User: The target is an acyltransferase from Leptospira: MGRLYLYGADGEIRIGNDCSINTNVVVGGSGGLISIGNDVLIGPNVVLRTADHGTELGELMRKQRHKRGTIIIEDDVWIASNVVVTKDVKISVGSVIAAGAVVTRDTEPYSVNAGIPAKKIGMRRK
The starting binder is a nanobody: QVQLQESGGGLVQAGGSLRLSCAASGSISGESIIGWYRQAPGKQREFVAISYEDNTQAAGSVKGRFTISRDNAKNTVYLQMNSLEPEDTAVYYCNVLPDYREYWGQGTQVTVSA

Modelled complex:
């Protein structure tokens, strides 16, 4: 059973066809965009975070905008268990994200990524 | 359909070494992502080391002390742990991602005494 949490009135979650989203997947943030393509596999306990703290020095806190972000997960992506994806990340077509990784930067198409922070450790074979 | 069984854990004094093994019931190809993870009491399961083809990566806390390896002919994954510290005490789990499926072993306990 997956848990989807969209924070704020402006948020959007789009999910394509033939996706498998496992249990306890949390989509959280202050109204950002989550776009998930086709044929995507998302393992259990994955967190997709579209927001960050909005604290800039020199301005009143009440005037600072909530930082809103986008996460794009393209087609044929496989995200294993316990992965965290931070805002403004594109997980490119065909990417694999190994268990427990923290993805903070865009991935290359068809890359295999692991670790904290996630780094490319190879390319997918067909 | 792949079953993973870890072995080689136990009690060791700080500074000692252990080699963990993970036997798989199915074939492990060079294209499989294989890894070791650990979970200490009250903590979340954390990344230790991962291997994909000829490339490996280890967590910063164990870099230089732990080495992941594999023997694809024997369908076995290894973790060589040197210079063990009490903070390495945890249940160690093997993980394999062969064909868009994720498999975990049941774990083997490693206890490092001061």
């Amino acid at each position: 059973m997956g848990r989807l949490y969209l924070y704020g009135a402006d948020g959007e979650i789009r999910i394509g066809n033939d996706c498998s989203i496992n249990t306890n997947v949390v989509v959280g943030g202050s109204g950002g965009l989550i776009s998930i393509g086709n044929d995507v596999l998302i393992g259990p306990n994955v967190v997709l975070r579209t927001a960050d703290h909005g604290t800039e020095l020199g301005e009143l806190m009440r005037k600072q905008r909530h930082k809103r972000g986008t996460i794009i997960i393209e087609d044929d992506v496989w995200i294993a268990s316990n992965v965290v994806v931070t805002k403004d990340v594109k997980i490119s077509v065909g990417s694999v994200i190994a268990a427990g990784a923290v993805v903070t930067r865009d991935t290359e198409p068809y890359s295999v990524n692991a670790g904290i922070p996630a780094k490319k450790i190879g390319m997918r074979r067909k | 359909q792949v079953q993973l069984q870890e072995s080689g854990g136990g009690l060791v004094q700080a500074g000692g070494s252990l080699r963990l093994s993970c036997a798989a019931s199915g074939s492990i190809s060079g294209e499989s992502i294989i890894g070791w993870y650990r979970q200490a009491p009250g903590k979340q399961r954390e990344f230790v080391a991962i291997s994909y083809e000829d490339n490996t990566q280890a967590a910063g806390s164990v870099k230089g002390r732990f080495t992941i390896s594999r023997d694809n002919a024997k369908n076995t994954v290894y973790l060589q742990m040197n210079s063990l510290e009490p903070e390495d005490t945890a249940v160690y789990y093997c993980n394999v991602l062969p064909d868009y499926r994720e498999y975990w072993g049941q774990g083997t306990q490693v206890t490092v005494s001061a």
Where do they meet?

Model: With each chain numbered sequentially, the binder's CDR1 and CDR2 face target strand residues V112, A114 and I121 to M123, plus loop residue R125. CDR3 covers target L41, W78, A80, S81 and R124, while the framework meets target A99 and G115. All structures and binding changes here are computed predictions, not measurements.

User: Evaluate Y52G+E102D against the starting design, our first baseline.

Model: It probably underperforms by far. In the baseline, binder Y52 in CDR2 lies against target V112 and I121 to M123, and binder E102 in CDR3 hydrogen-bonds to target S81. The variant has no reliable pose, so the effects of removing the ring and shortening the acid cannot be separated.

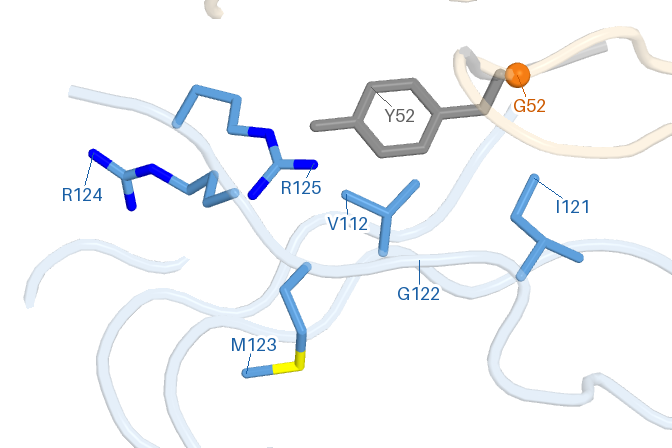
Y52G laid onto the baseline pose, with the old side chain gray, the new residue orange, and target V112 and I121 to R125 blue. Throughout, dashed lines are the polar contacts of just the one model drawn; some don't hold up in repeat predictions, and the text doesn't count them.

User: Is the binder improved by I33V+N95M?

Model: It appears not; predicted binding worsens greatly. Binder I33 in CDR1 rests on target V112, and binder N95 in CDR3 grazes target A99. The variant cannot be placed confidently, leaving the cause open.

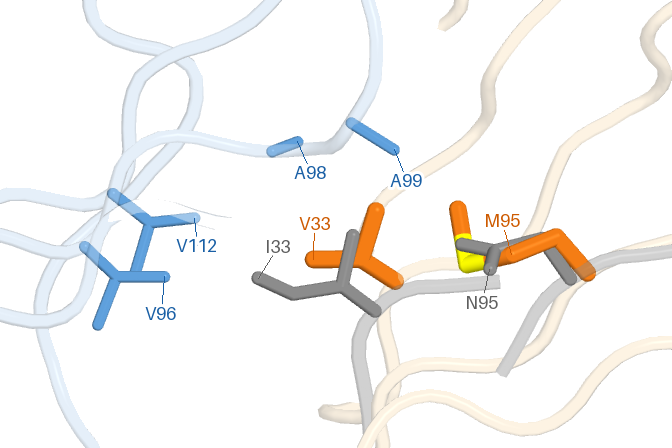
I33V+N95M near target V96, A98, A99 and V112.

User: Does E53V+L97I give better affinity?

Model: No, much poorer predicted affinity. Binder E53 in CDR2 forms a salt bridge with target R125, and binder L97 in CDR3 leans on target W78. Valine removes the charge and isoleucine moves a branch toward the backbone, but without a dependable pose neither can be blamed.

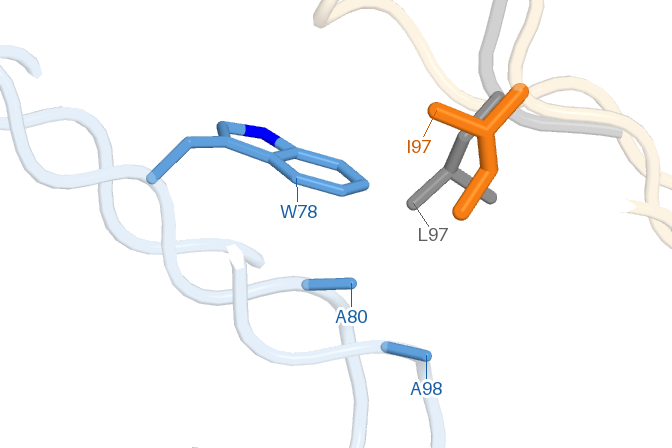
L97I beside target W78, A80 and A98.

User: Assess whether E53I+R101E is likely to gain or lose affinity.

Model: Likely neither; predicted affinity holds, and the baseline stays. Binder I53 touches target R125 without the salt bridge, while CDR3 position 101 only skims target W78 with either charge. The bridge seems dispensable, unless the mutations offset each other.

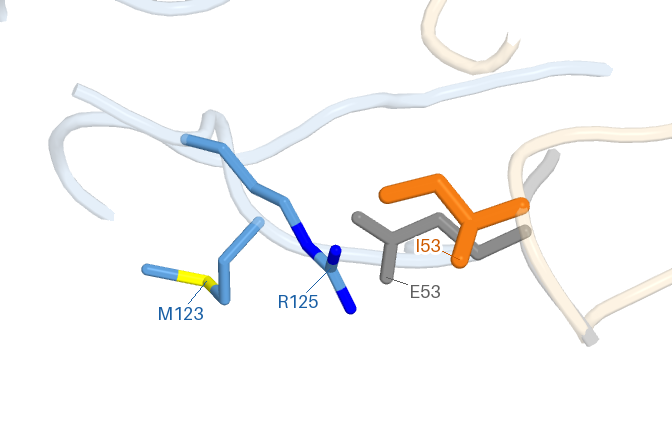
E53I beside target M123 and R125.

User: How would Q57D change the interaction?

Model: It is predicted to strengthen it, and Q57D enters the baseline. Binder Q57 in CDR2 only brushes the target, whereas aspartate settles against target K119 in a salt bridge. That pairing probably explains the gain, even though binder K63 now sits near the same positive charge.

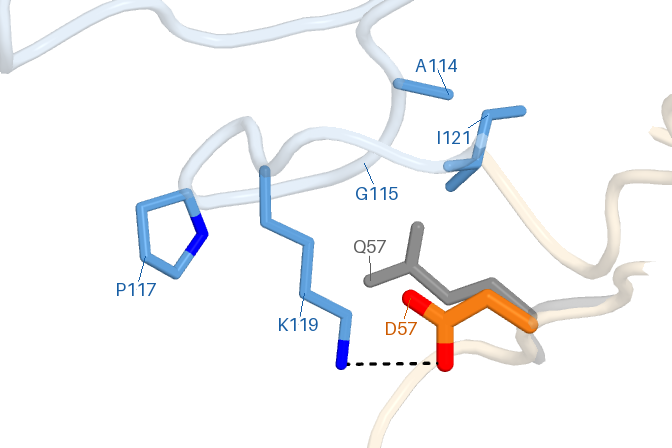
Q57D among target A114, G115, P117, K119 and I121.

User: Evaluate L97M+E102Y against that new baseline.

Model: It probably falls far short. Binder L97 fits against target W78 and A80, and binder E102 hydrogen-bonds to the side chain and backbone of target S81. A flexible methionine or bulky tyrosine might disturb this patch, but no trustworthy pose shows how.

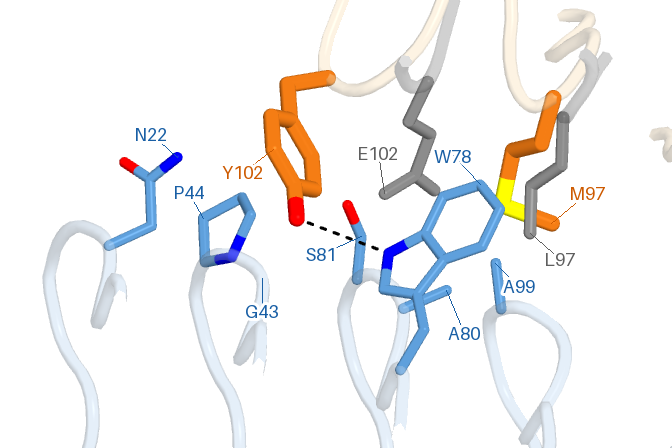
L97M+E102Y around target W78, A80, S81 and A99.

User: Is the binder improved by E53Q+Y100R?

Model: It appears so, by a large predicted margin, and both mutations join the baseline. Binder position 53 trades its salt bridge with target R125 for a hydrogen bond to the target's M123 backbone. In CDR3, binder R100 keeps tyrosine's contact with target L41, touches W78, hydrogen-bonds to the D39 backbone and forms a salt bridge with D76. Arginine plausibly suits this patch because its long stem crosses nonpolar surface while its charged tip reaches an acid, though the trial isolates neither mutation.

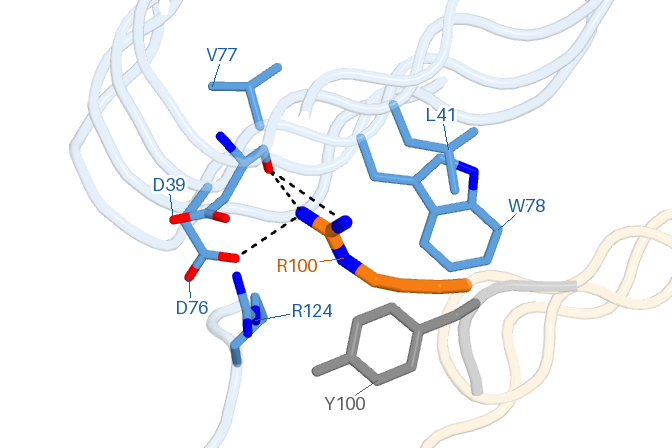
Y100R among target D39, L41, D76 and W78.

User: Does D54E give better affinity than the baseline?

Model: No, about equal predicted affinity, so D54 stays. Neither acid at this CDR2 position makes lasting contact with the target, so the extra length probably matters little.

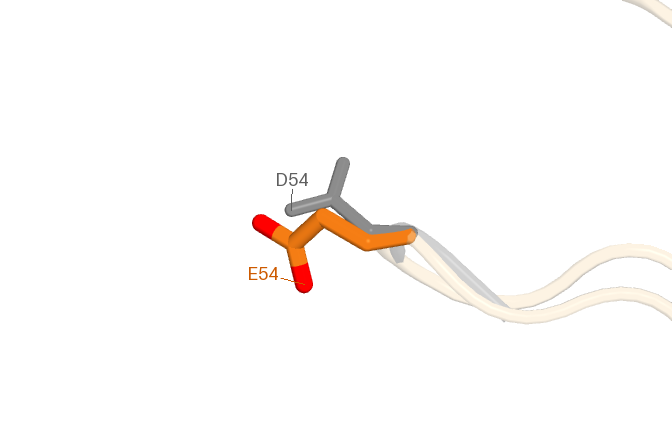
D54E, with no target residue close enough to draw.

User: Is I33F+E102D likely to gain or lose affinity?

Model: It is expected to lose a great deal. Binder I33 now nestles against target V96 and V112, while binder E102 bonds to target S81. Phenylalanine may be too bulky or aspartate too short, but the variant's placement is too uncertain to tell.

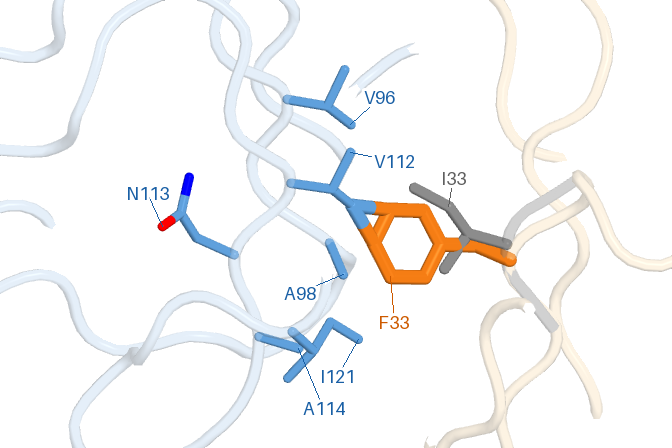
I33F near target V96, A98, V112, A114 and I121.

User: How would S32D+P98Q change the interaction?

Model: It would strengthen it, by prediction, and both are carried forward. Binder position 32 in CDR1 has no stable target contact before or after, and position 98 in CDR3 only grazes target W78 either way. The contacts do not explain this gain.

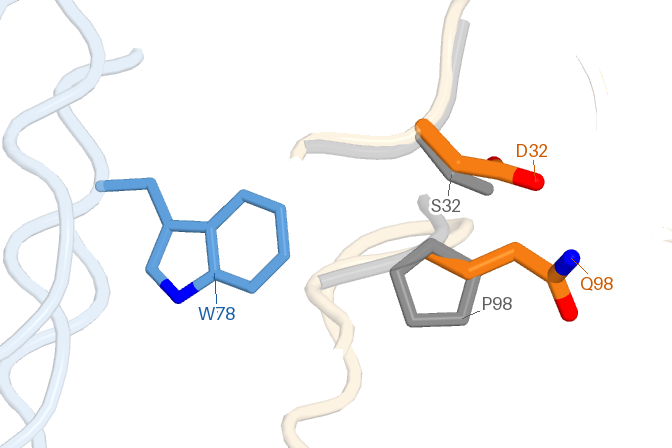
S32D+P98Q, shown with target W78.

User: Evaluate Y52W against the updated baseline.

Model: It probably underperforms. Tryptophan reaches target R124 but loses I121, and binder positions 52 and 53 both lose their hydrogen bonds to the target's M123 backbone. The larger ring seems to fit this strand less well.

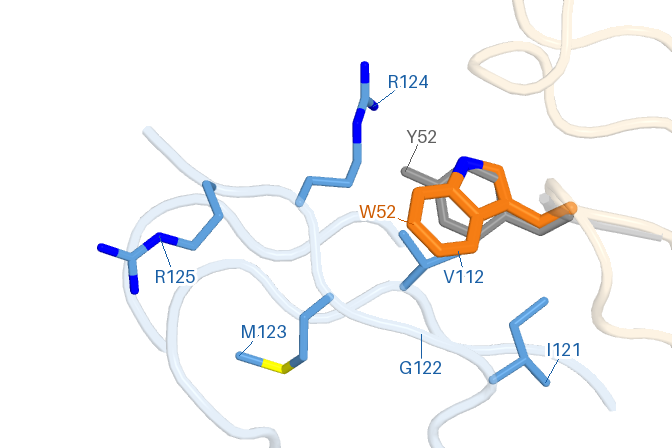
Y52W against target V112 and I121 to R125.

User: Is the binder improved by I33F alone?

Model: It appears not; modelled binding worsens. The side chain leaves target V96 and V112 for A98, A114 and I121. These are all nonpolar, so shape probably matters here beyond hydrophobicity.

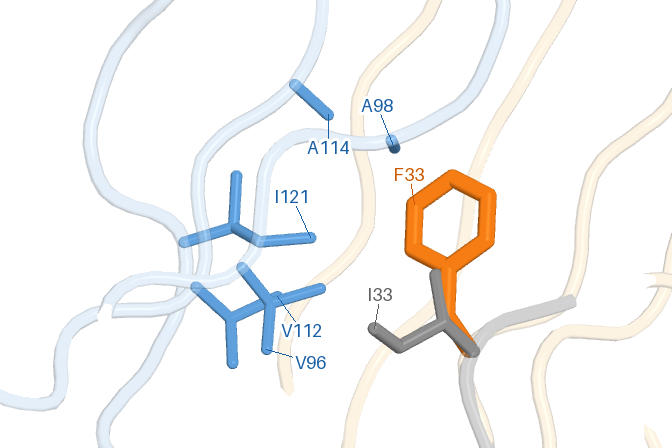
I33F among target V96, A98, V112, A114 and I121.

User: Does Y52H+D57W give better affinity?

Model: No, far poorer computed affinity. Binder H52 retains only target V112. Binder W57 touches target G115 and I121 but gives up the K119 salt bridge, and binder I50 comes off target A114. Binder K63 no longer sits near target K119, but any relief from repulsion apparently cannot cover these losses.

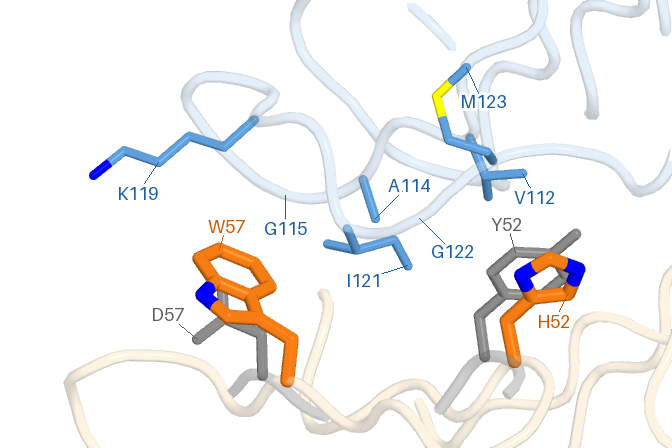
Y52H+D57W near target V112, G115, K119, I121 and M123.

User: Assess whether Y52G alone gains or loses affinity.

Model: It is predicted to lose heavily. Glycine hardly reaches target I121, and the ring's packing and hydrogen bond vanish. Binder I33 also loses target V96, while binder N55 swaps its hydrogen bond to the target's I121 backbone for simple packing. The ring seems to help position its neighbours.

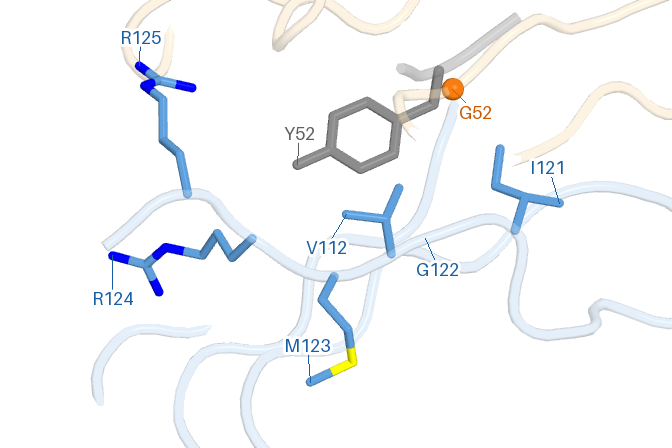
Y52G beside target V112 and I121 to R125.

User: How would Y52F change the interaction?

Model: It likely wouldn't change predicted binding, so Y52 stays. Phenylalanine covers the same target residues, V112 and I121 to M123, without bonding to the M123 backbone. This suggests the ring's fit matters more than its hydroxyl.

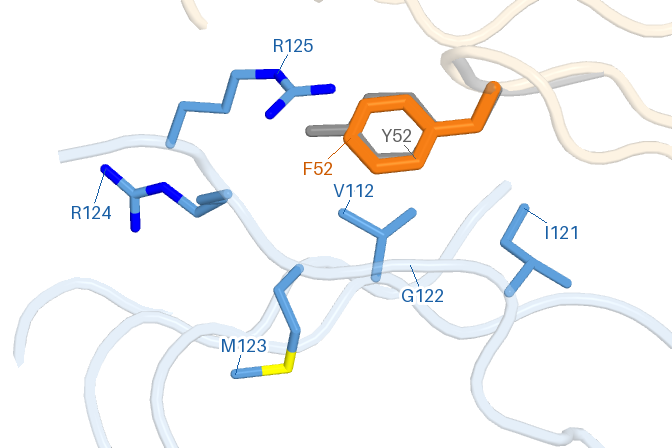
Y52F against target V112 and I121 to R125.

User: Evaluate I33M+Y52A against the baseline.

Model: It probably does worse. Binder A52 keeps only target I121, and binder M33 holds target V112 while exchanging V96 for A98. Binder Q53 and N55 gain packing against target G122 and I121 respectively, but binder R100 nears the like-charged target R124. Losing the ring is a plausible cause, though not isolated here.

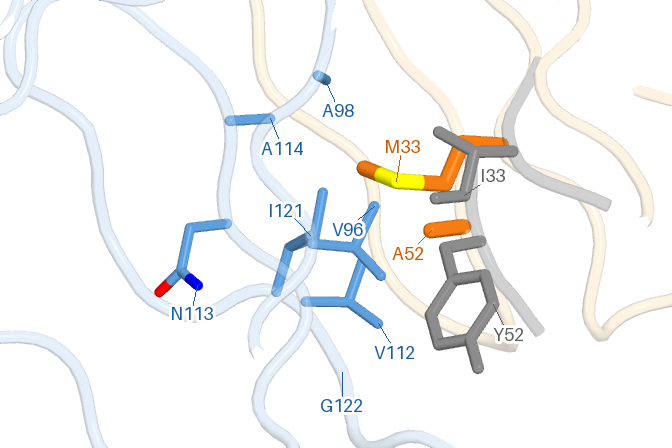
I33M+Y52A among target V96, A98, V112, I121 and G122.

User: Is the binder improved by D57E+N95R?

Model: It appears not; predicted binding drops sharply. Binder D57 pairs with target K119, and binder N95 lightly touches target A99. Glutamate keeps the charge but adds length, while arginine adds bulk and charge. With no credible pose, either could be responsible.

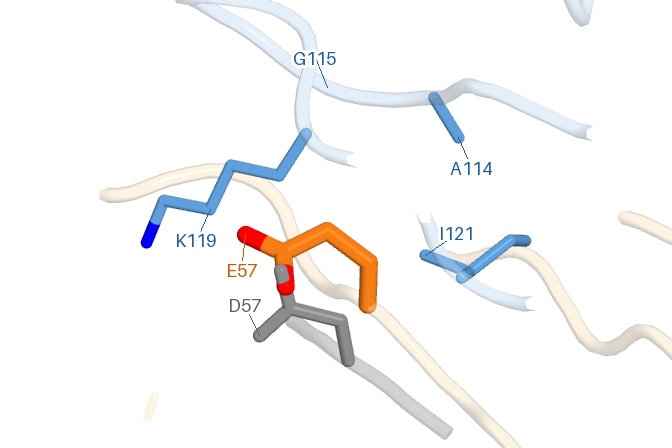
D57E near target A114, G115, K119 and I121.

User: Which design comes out best overall?

Model: The one carrying S32D+E53Q+Q57D+P98Q+Y100R, which has a confidently modelled interface and is predicted to bind far better than the start.

Its sequence is: QVQLQESGGGLVQAGGSLRLSCAASGSISGEDIIGWYRQAPGKQREFVAISYQDNTDAAGSVKGRFTISRDNAKNTVYLQMNSLEPEDTAVYYCNVLQDRREYWGQGTQVTVSA

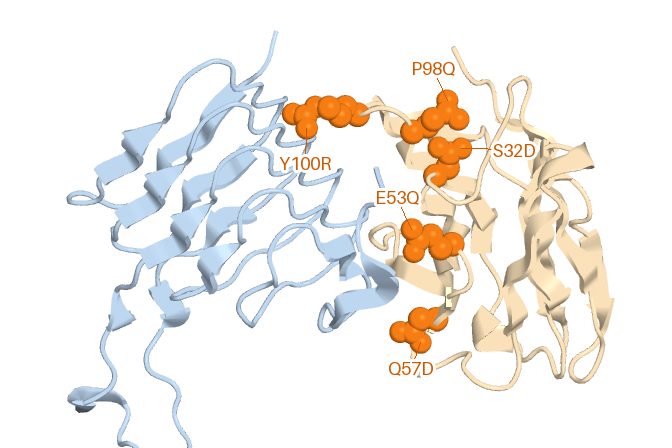
The whole final complex, with the target pale blue, the binder pale orange and side chains that differ from the start as orange spheres.

User: What does this target want from a binder?

Model: The predictions favor closely fitted nonpolar packing with matched charges around it. Binder position 52 does best with tyrosine or phenylalanine over target V112 and I121 to M123, alongside binder I33 against target V96 and V112. Aspartate at binder 57 complements target K119. Binder R100, reaching target D76 and D39, is favored together with binder Q53 at the target's M123 backbone. S32D+P98Q also helps, for no evident reason.

The favored design retains binder L97 on target W78, binder E102 at target S81, and framework Y37 and W104 on target A99, although no trial tests these individually.

The predictions argue against removing or enlarging the ring at binder 52 and against phenylalanine at 33. Changes at binder 95, 97 and 102 deserve caution: every variant altering them fares far worse, though always with another mutation present.